# Mutating a minibinder against a MerR-type helix-turn-helix protein

The starting design is a helical minibinder of 91 residues with no reliably predicted way of sitting on its target, an HTH merR-type domain-containing protein from Paenibacillus. All structures and binding effects described here are computed, and none has been measured.

Target sequence: MKINDVSKLTGLPISTLRFYERKNLIPDSYVKRDVNNYRVYSEEVVEFLDDVKALLSVDFSIEELSLLVNQQLNLSYEAKTKMVEQKIKEIEEIQKRLKKSKKFLNAVLEGKANFQTKC

Starting binder sequence: SNIFKRLGVTQADFGKIMDEAYNKAADKYKSAADQAAYMMKLLDEVAKKDPRYKLLVAAAKKVLKSYEGEEDIDDYEVSEKAVKIVEKQMQ

This is the structural model for those sequences.
């Protein structure tokens, strides 16, 4: 697939896809250069990029994802496992904050709370 | 078409020139209009240093001017359209 096809299928702008490439976020297994230096993407890149979008929505950084994905950096299995374990803990903290925020918003709808700041 | 043989350059080298021009523009500017303007400047420098690219650069700049209302630049599309313009010119 051409980069424009990937953009349409993922909903990501071409500039975002080019940025991800510059940050080594797209594994070499998903993209090759043809003899004319054009990018050719495998169909599997769409599911991978959908996974990237999901992980970024839970406060993964581009840099963190690049470290996990980039096989050229020679991170040990143990180092990658530690990074994943730490992120799971961070996601659990996000879940707690979302639950608290939802509780507060429901209390506002019930007339039991308001948006008054505590300074 | 063998316009690249007639010009004395390769499609692969032109592709690399376009890729580099886009990357430099995208590193410096966020809007497509500013990126296109900067790419045209970089391509002018390429043609100045190597006149073999003069027709391809002129064609690429013509295509880049059409991106003034776009949110995003497809440098592959720009290259492809530029080649088609030069192919017509050299028939």

Every mutation is in the binder. Each mutant is built from, and compared with, the best design so far, called the incumbent.

## 1. What does D75N do in helix 5?

It ranks worse than the starting design, which remains the incumbent. Asparagine keeps the shape of aspartate but removes its negative charge. Neither design has a dependable placement on the target, so contacts cannot explain the difference.

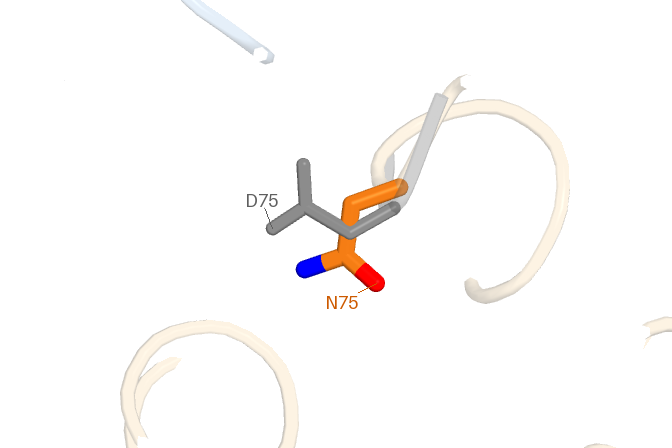
D75N, with the old binder laid onto the new pose, the old side chain gray and the new one orange; target residues, blue in close-ups, are too distant to be drawn here. Each close-up shows one of several predicted models, with close polar atoms joined by dashes; the discussion ignores those that don't recur across predictions.

## 2. How does G15V fare in helix 2?

This mutant is predicted to bind far more tightly and becomes the incumbent. The binder now takes a definite position, with V15 resting against target N37 and Y38. Valine supplies a nonpolar surface that glycine lacks, which probably anchors it on this target strand. Replacing a flexible glycine may also steady the helix.

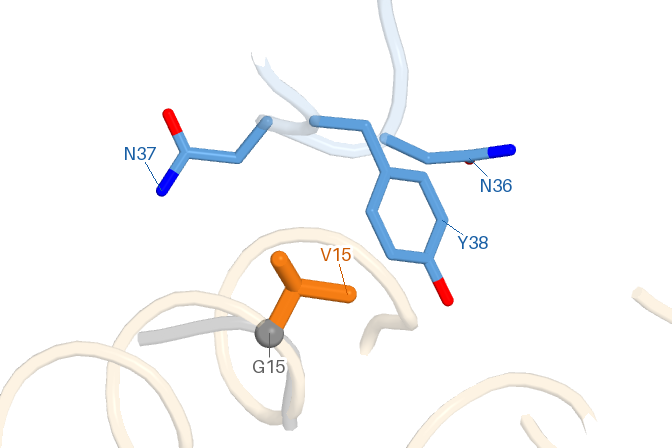
G15V with target N36, N37 and Y38.

## 3. What happens with the loop mutation D74F?

It is predicted to destabilize the complex greatly and is dropped. D74 lies against target I14, while F74 reaches both I3 and I14. That looks like a good hydrophobic match, but binder D72 loses its own packing against I14, suggesting that the bulky ring disturbs the seating of the loop.

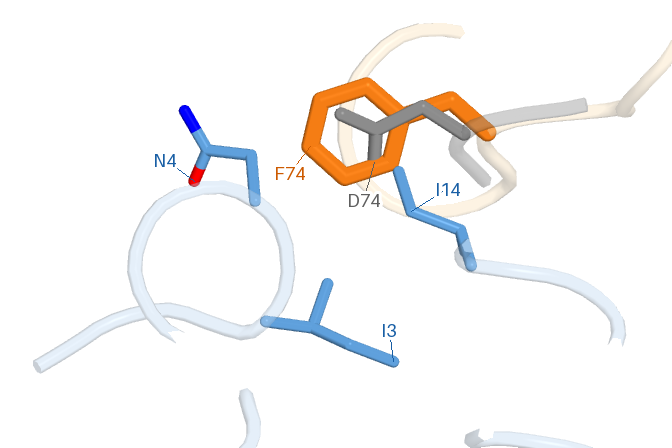
D74F with target I3, N4 and I14.

## 4. What comes of D19S/D72E?

The pair ranks far worse, and the binder no longer settles convincingly on the target. In the incumbent, D19 in helix 2 forms salt bridges with target R18, R33 and R39. Loop residue D72 lies against target P13, I14 and S15, hydrogen bonding to the backbone of the last two and to the S15 side chain. Serine removes the charge at one site and glutamate lengthens the reach at the other, so either could be responsible.

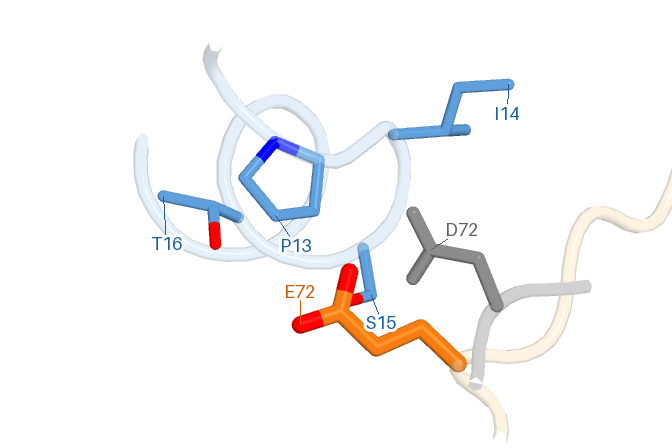
D72E with target P13, I14, S15 and T16.

## 5. How does helix 2 respond to A12I/N23Q?

These mutations are expected to reduce affinity sharply. Beforehand, A12 touches target N36, while N23 hydrogen bonds to target R18 and leans on R22. Afterward there is no trustworthy binding arrangement. Both side chains grow and might spoil a close fit, but their effects cannot be separated.

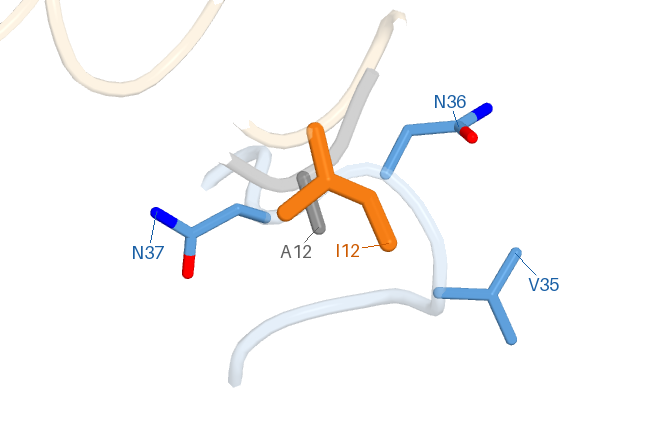
A12I with target V35, N36 and N37.

## 6. What is the effect of Q11K/Y22D?

This helix 2 mutant is predicted to bind more weakly. Position 11 stays against target N36, and D22 keeps tyrosine's contact with target R18 while adding a salt bridge to it. Binder D75 also gains a bridge to target R39, though D72 stops packing against target S15. An aromatic ring beside arginine may be worth more than another charge pair, but the new lysine could also be at fault.

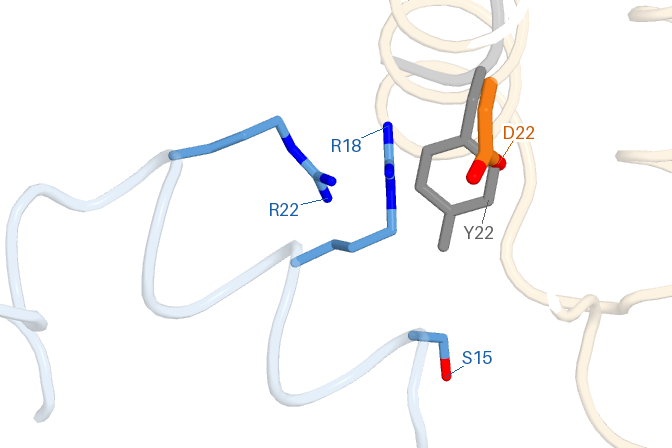
Y22D with target S15, R18 and R22.

## 7. Where does V83I rank?

It ranks about level with the incumbent and is not adopted. V83 in helix 5 has no lasting contact with the target, and the slightly larger isoleucine only grazes target Y38. Binder E80 gains packing and a hydrogen bond with Y38, to no evident benefit.

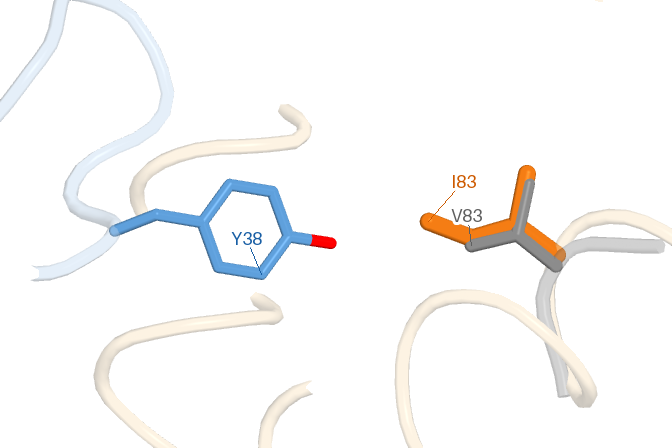
V83I with target Y38.

## 8. What follows from V15P/N23D?

The combination is predicted to diminish binding. P15 touches target N36 and Y38 where valine touched N37 and Y38, and D23 trades a hydrogen bond to target R18 for salt bridges with R18 and R22. Proline cannot donate a backbone hydrogen bond and may distort helix 2 enough to outweigh those bridges, although neither mutation is tested alone.

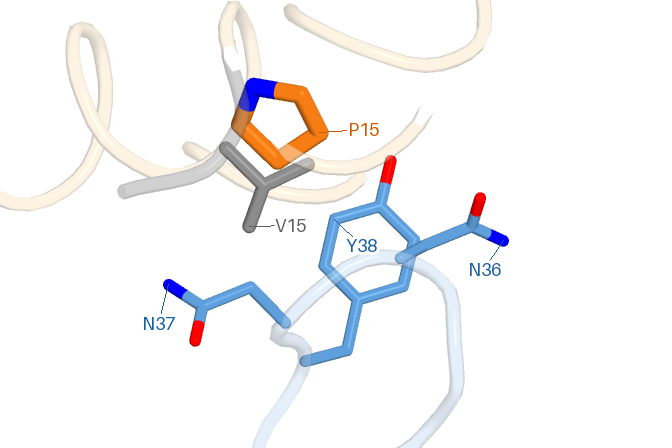
V15P with target N36, N37 and Y38.

## 9. How does the loop take D72Y?

Affinity is expected to fall. Tyrosine still covers target P13, I14 and S15, but the hydrogen bonds made by aspartate disappear, as does one between binder Y76 and target K2. A small carboxylate suits the exposed backbone NH groups at the start of a helix, which probably explains why packing alone falls short here.

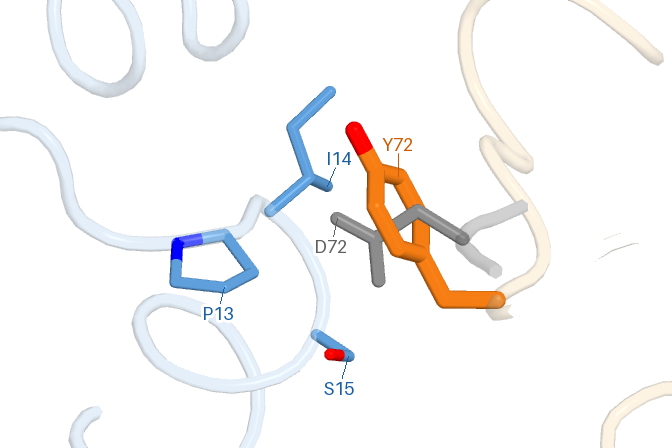
D72Y with target P13, I14 and S15.

## 10. What does D27E/D74A do?

Predicted binding stays about the same, and the incumbent stands. In helix 2, E27 touches target R22 without the salt bridge that D27 made. In the loop, A74 only brushes target N4 and I14, while binder Y76 gains contacts with target I3 and N4 and loses its hydrogen bond to K2. Unless opposing effects cancel, neither aspartate seems essential.

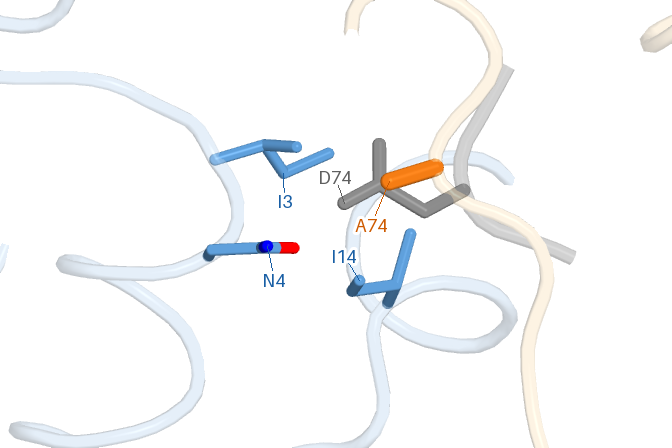
D74A with target I3, N4 and I14.

## 11. How does K16R compare with the incumbent?

The two rank much alike, so K16 stays. Lysine and arginine are both long and positive, and from this spot in helix 2 each merely skims target N37. The hydrogen bond from binder Y76 to target K2 is lost again, which suggests it contributes little.

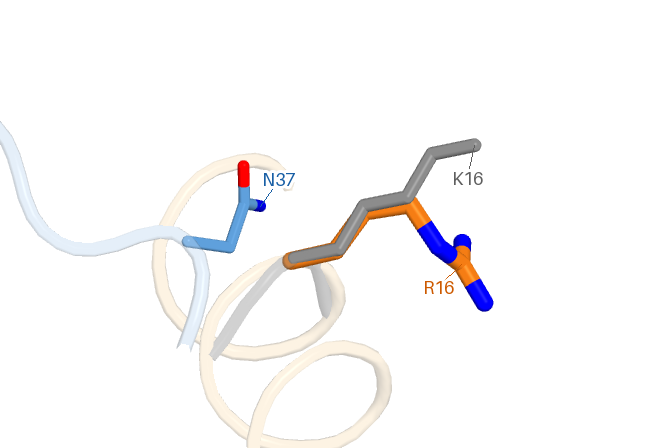
K16R with target N37.

## 12. What results from V15T/A26M?

The mutant is predicted to bind far more weakly. T15 keeps valine's contacts with target N37 and Y38 and adds a hydrogen bond to the N36 backbone. Farther along helix 2, A26 scarcely reaches target R22, whereas M26 lies against S15, R18 and F19. Binder D72 loses its packing against target S15, and Y76 shifts from target K2 toward I3 and R39. The contacts give no clear cause, though a polar group at 15 and crowding at 26 are both plausible.

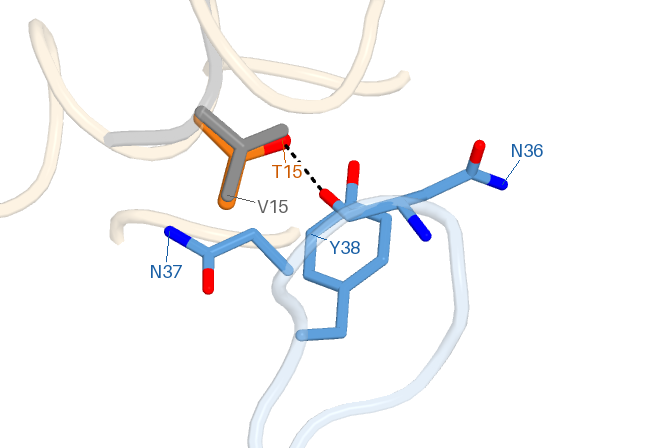
V15T with target N36, N37 and Y38.

## 13. How does V15S/D74F turn out?

It ranks far worse, with no reliable position on the target. Serine is smaller and more polar than the valine that meets target N37 and Y38, and phenylalanine adds bulk where D74 meets target I14. D74F is already very costly alone but still allows a defined complex, so losing the valine probably adds to the disruption.

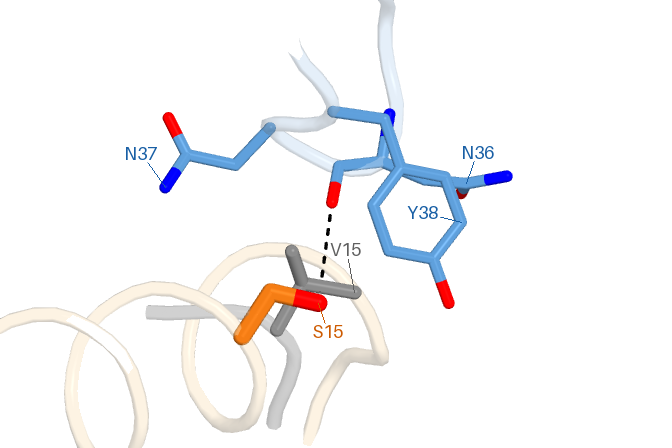
V15S with target N36, N37 and Y38.

## 14. What happens with Y76E/V83I in helix 5?

The pair is predicted to stabilize the complex and joins G15V in the new incumbent. Y76 hydrogen bonds to target K2 and rests against K2 and Y38. E76 instead forms salt bridges with K2 and R39, lies against Y38 and R39, and hydrogen bonds to the R39 backbone. I83 again only grazes target Y38. Since V83I alone makes little difference, the likely source of the gain is the glutamate pairing with two positive side chains.

Elsewhere, binder Q11 and E80 gain contacts with target Y38 as binder S79 loses one. Binder D27 gives up its bridge to target R22, and D19 comes near the like-charged target E21.

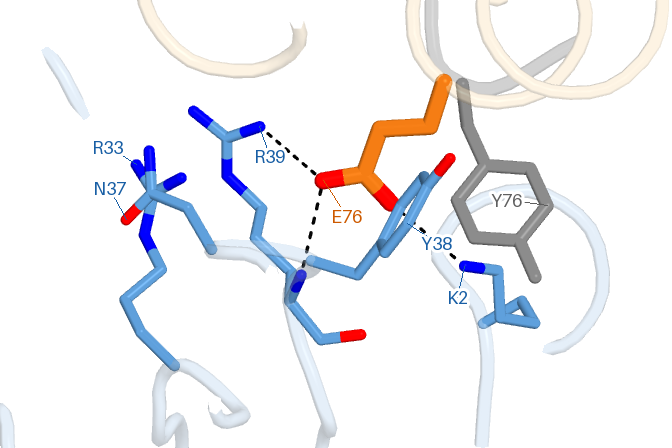
Y76E with target K2, R33, N37, Y38 and R39.

## 15. What is the effect of E20D?

Expected affinity is essentially unchanged from that of the new incumbent, which is retained. This helix 2 position makes no persistent target contact with either residue, and the shorter side chain carries the same charge.

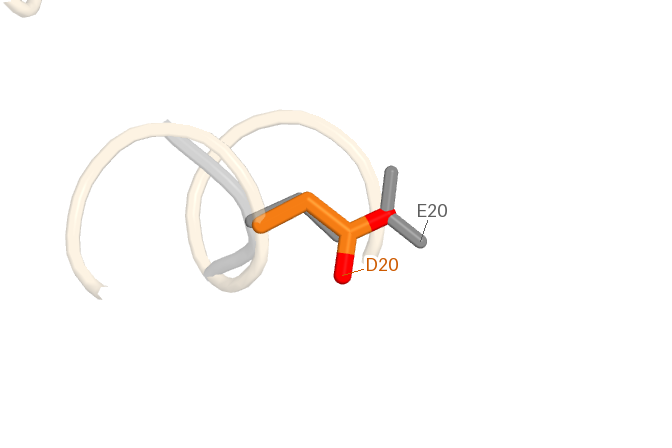
E20D, with no target residue near enough to be drawn.

## 16. How does K16I fare?

It ranks about the same and is not kept. Isoleucine settles against target N37, which lysine hardly reaches, while binder D19 loses its salt bridge to target R33. The two changes may offset each other, or both may be minor.

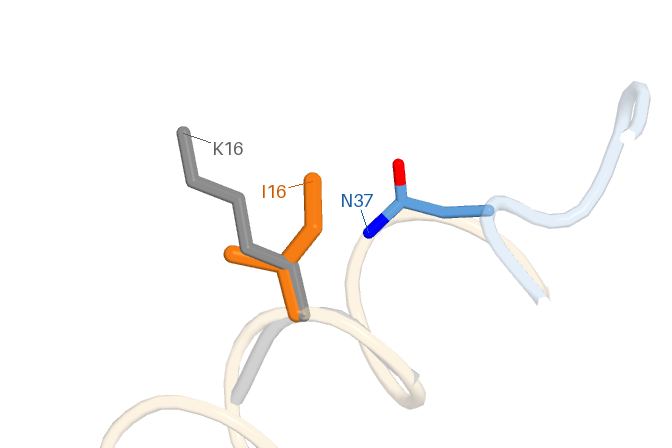
K16I with target N37.

## 17. What comes of Q11P/E80N?

The complex is predicted to be about as stable as before, so the incumbent holds. P11 still touches target N36 but lacks glutamine's hydrogen bonds to N36 and Y38. In helix 5, N80 loses the salt bridge to target K2 and most of the contact with Y38. These interactions appear dispensable. Proline may be tolerated because position 11 lies near the start of helix 2, where its backbone does little harm.

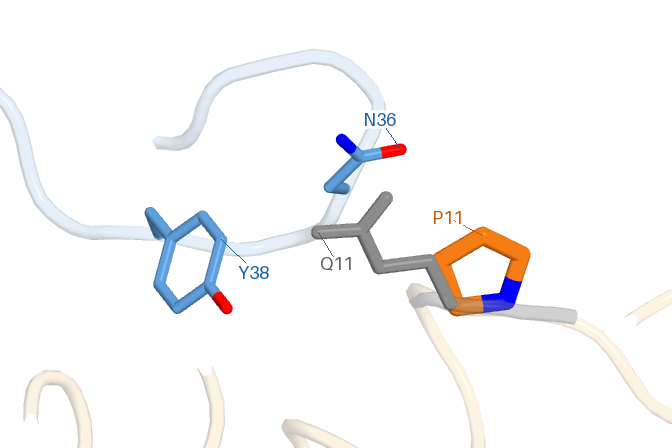
Q11P with target N36 and Y38.

## 18. What does D19A do?

It is predicted to diminish binding and is discarded. Alanine gives up the salt bridges to target R18, R33 and R39, retaining only faint contact with R18 and R39. Neither relief from the nearby negative charge of target E21 nor a restored bridge from binder D27 to target R22 makes up the loss. This arginine cluster appears to favor an acidic partner.

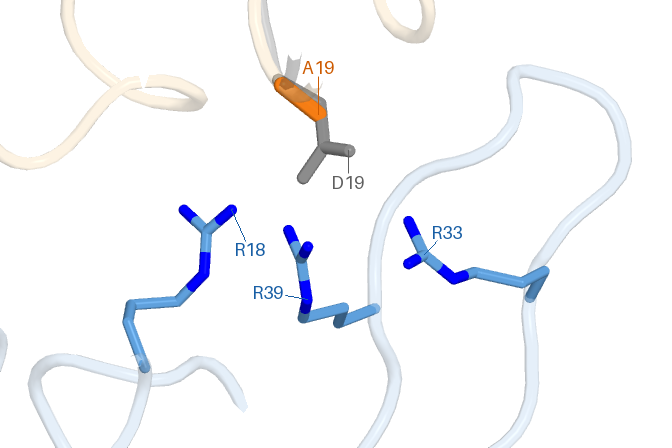
D19A with target R18, R33 and R39.

## 19. Where does Q11A rank?

It comes out roughly even with the incumbent, and Q11 remains. Alanine keeps the contact with target N36 without hydrogen bonding to N36 or Y38, further evidence that those bonds add little.

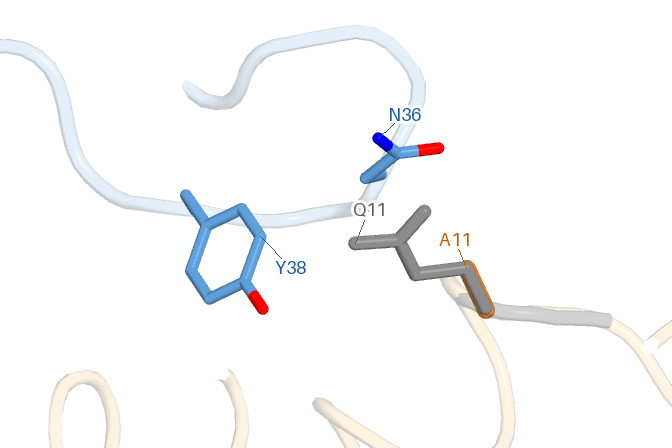
Q11A with target N36 and Y38.

## Which design ranks best overall?

The best is G15V/Y76E/V83I, from mutant 14. It ranks far better than the starting design and has a confidently predicted interface.

Final binder sequence: SNIFKRLGVTQADFVKIMDEAYNKAADKYKSAADQAAYMMKLLDEVAKKDPRYKLLVAAAKKVLKSYEGEEDIDDEEVSEKAIKIVEKQMQ

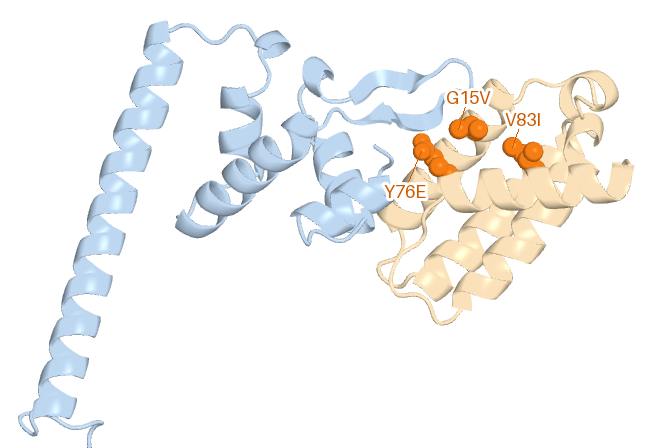
The whole final complex, with the target pale blue, the binder pale orange and the side chains of G15V, Y76E and V83I as orange spheres.

## What does this target want from a binder?

The predictions favor a compact nonpolar contact combined with well-placed acidic side chains, presented by helix 2, helix 5 and the loop before it. Valine at binder position 15, against target N37 and Y38, gives the largest gain. Mutants with proline, threonine or serine there all rank lower, though each carries a second mutation.

The favored acids are D19 facing target R18, R33 and R39, E76 pairing with target K2 and R39, and D72 hydrogen bonding at target I14 and S15. Binder D75, which bridges to target R18 in the final model, also looks worth keeping. So do the binder's small A12, aromatic Y22 and polar N23, although the evidence for these comes only from double mutants.

Binder positions 11, 16, 20, 27, 80 and 83 tolerate the substitutions tried, and position 74 accepts alanine. The predictions argue against aromatic rings at 72 or 74 and against removing the charge at 19. They also caution against judging by added contacts alone, since several mutants gain packing, hydrogen bonds or salt bridges and still rank worse.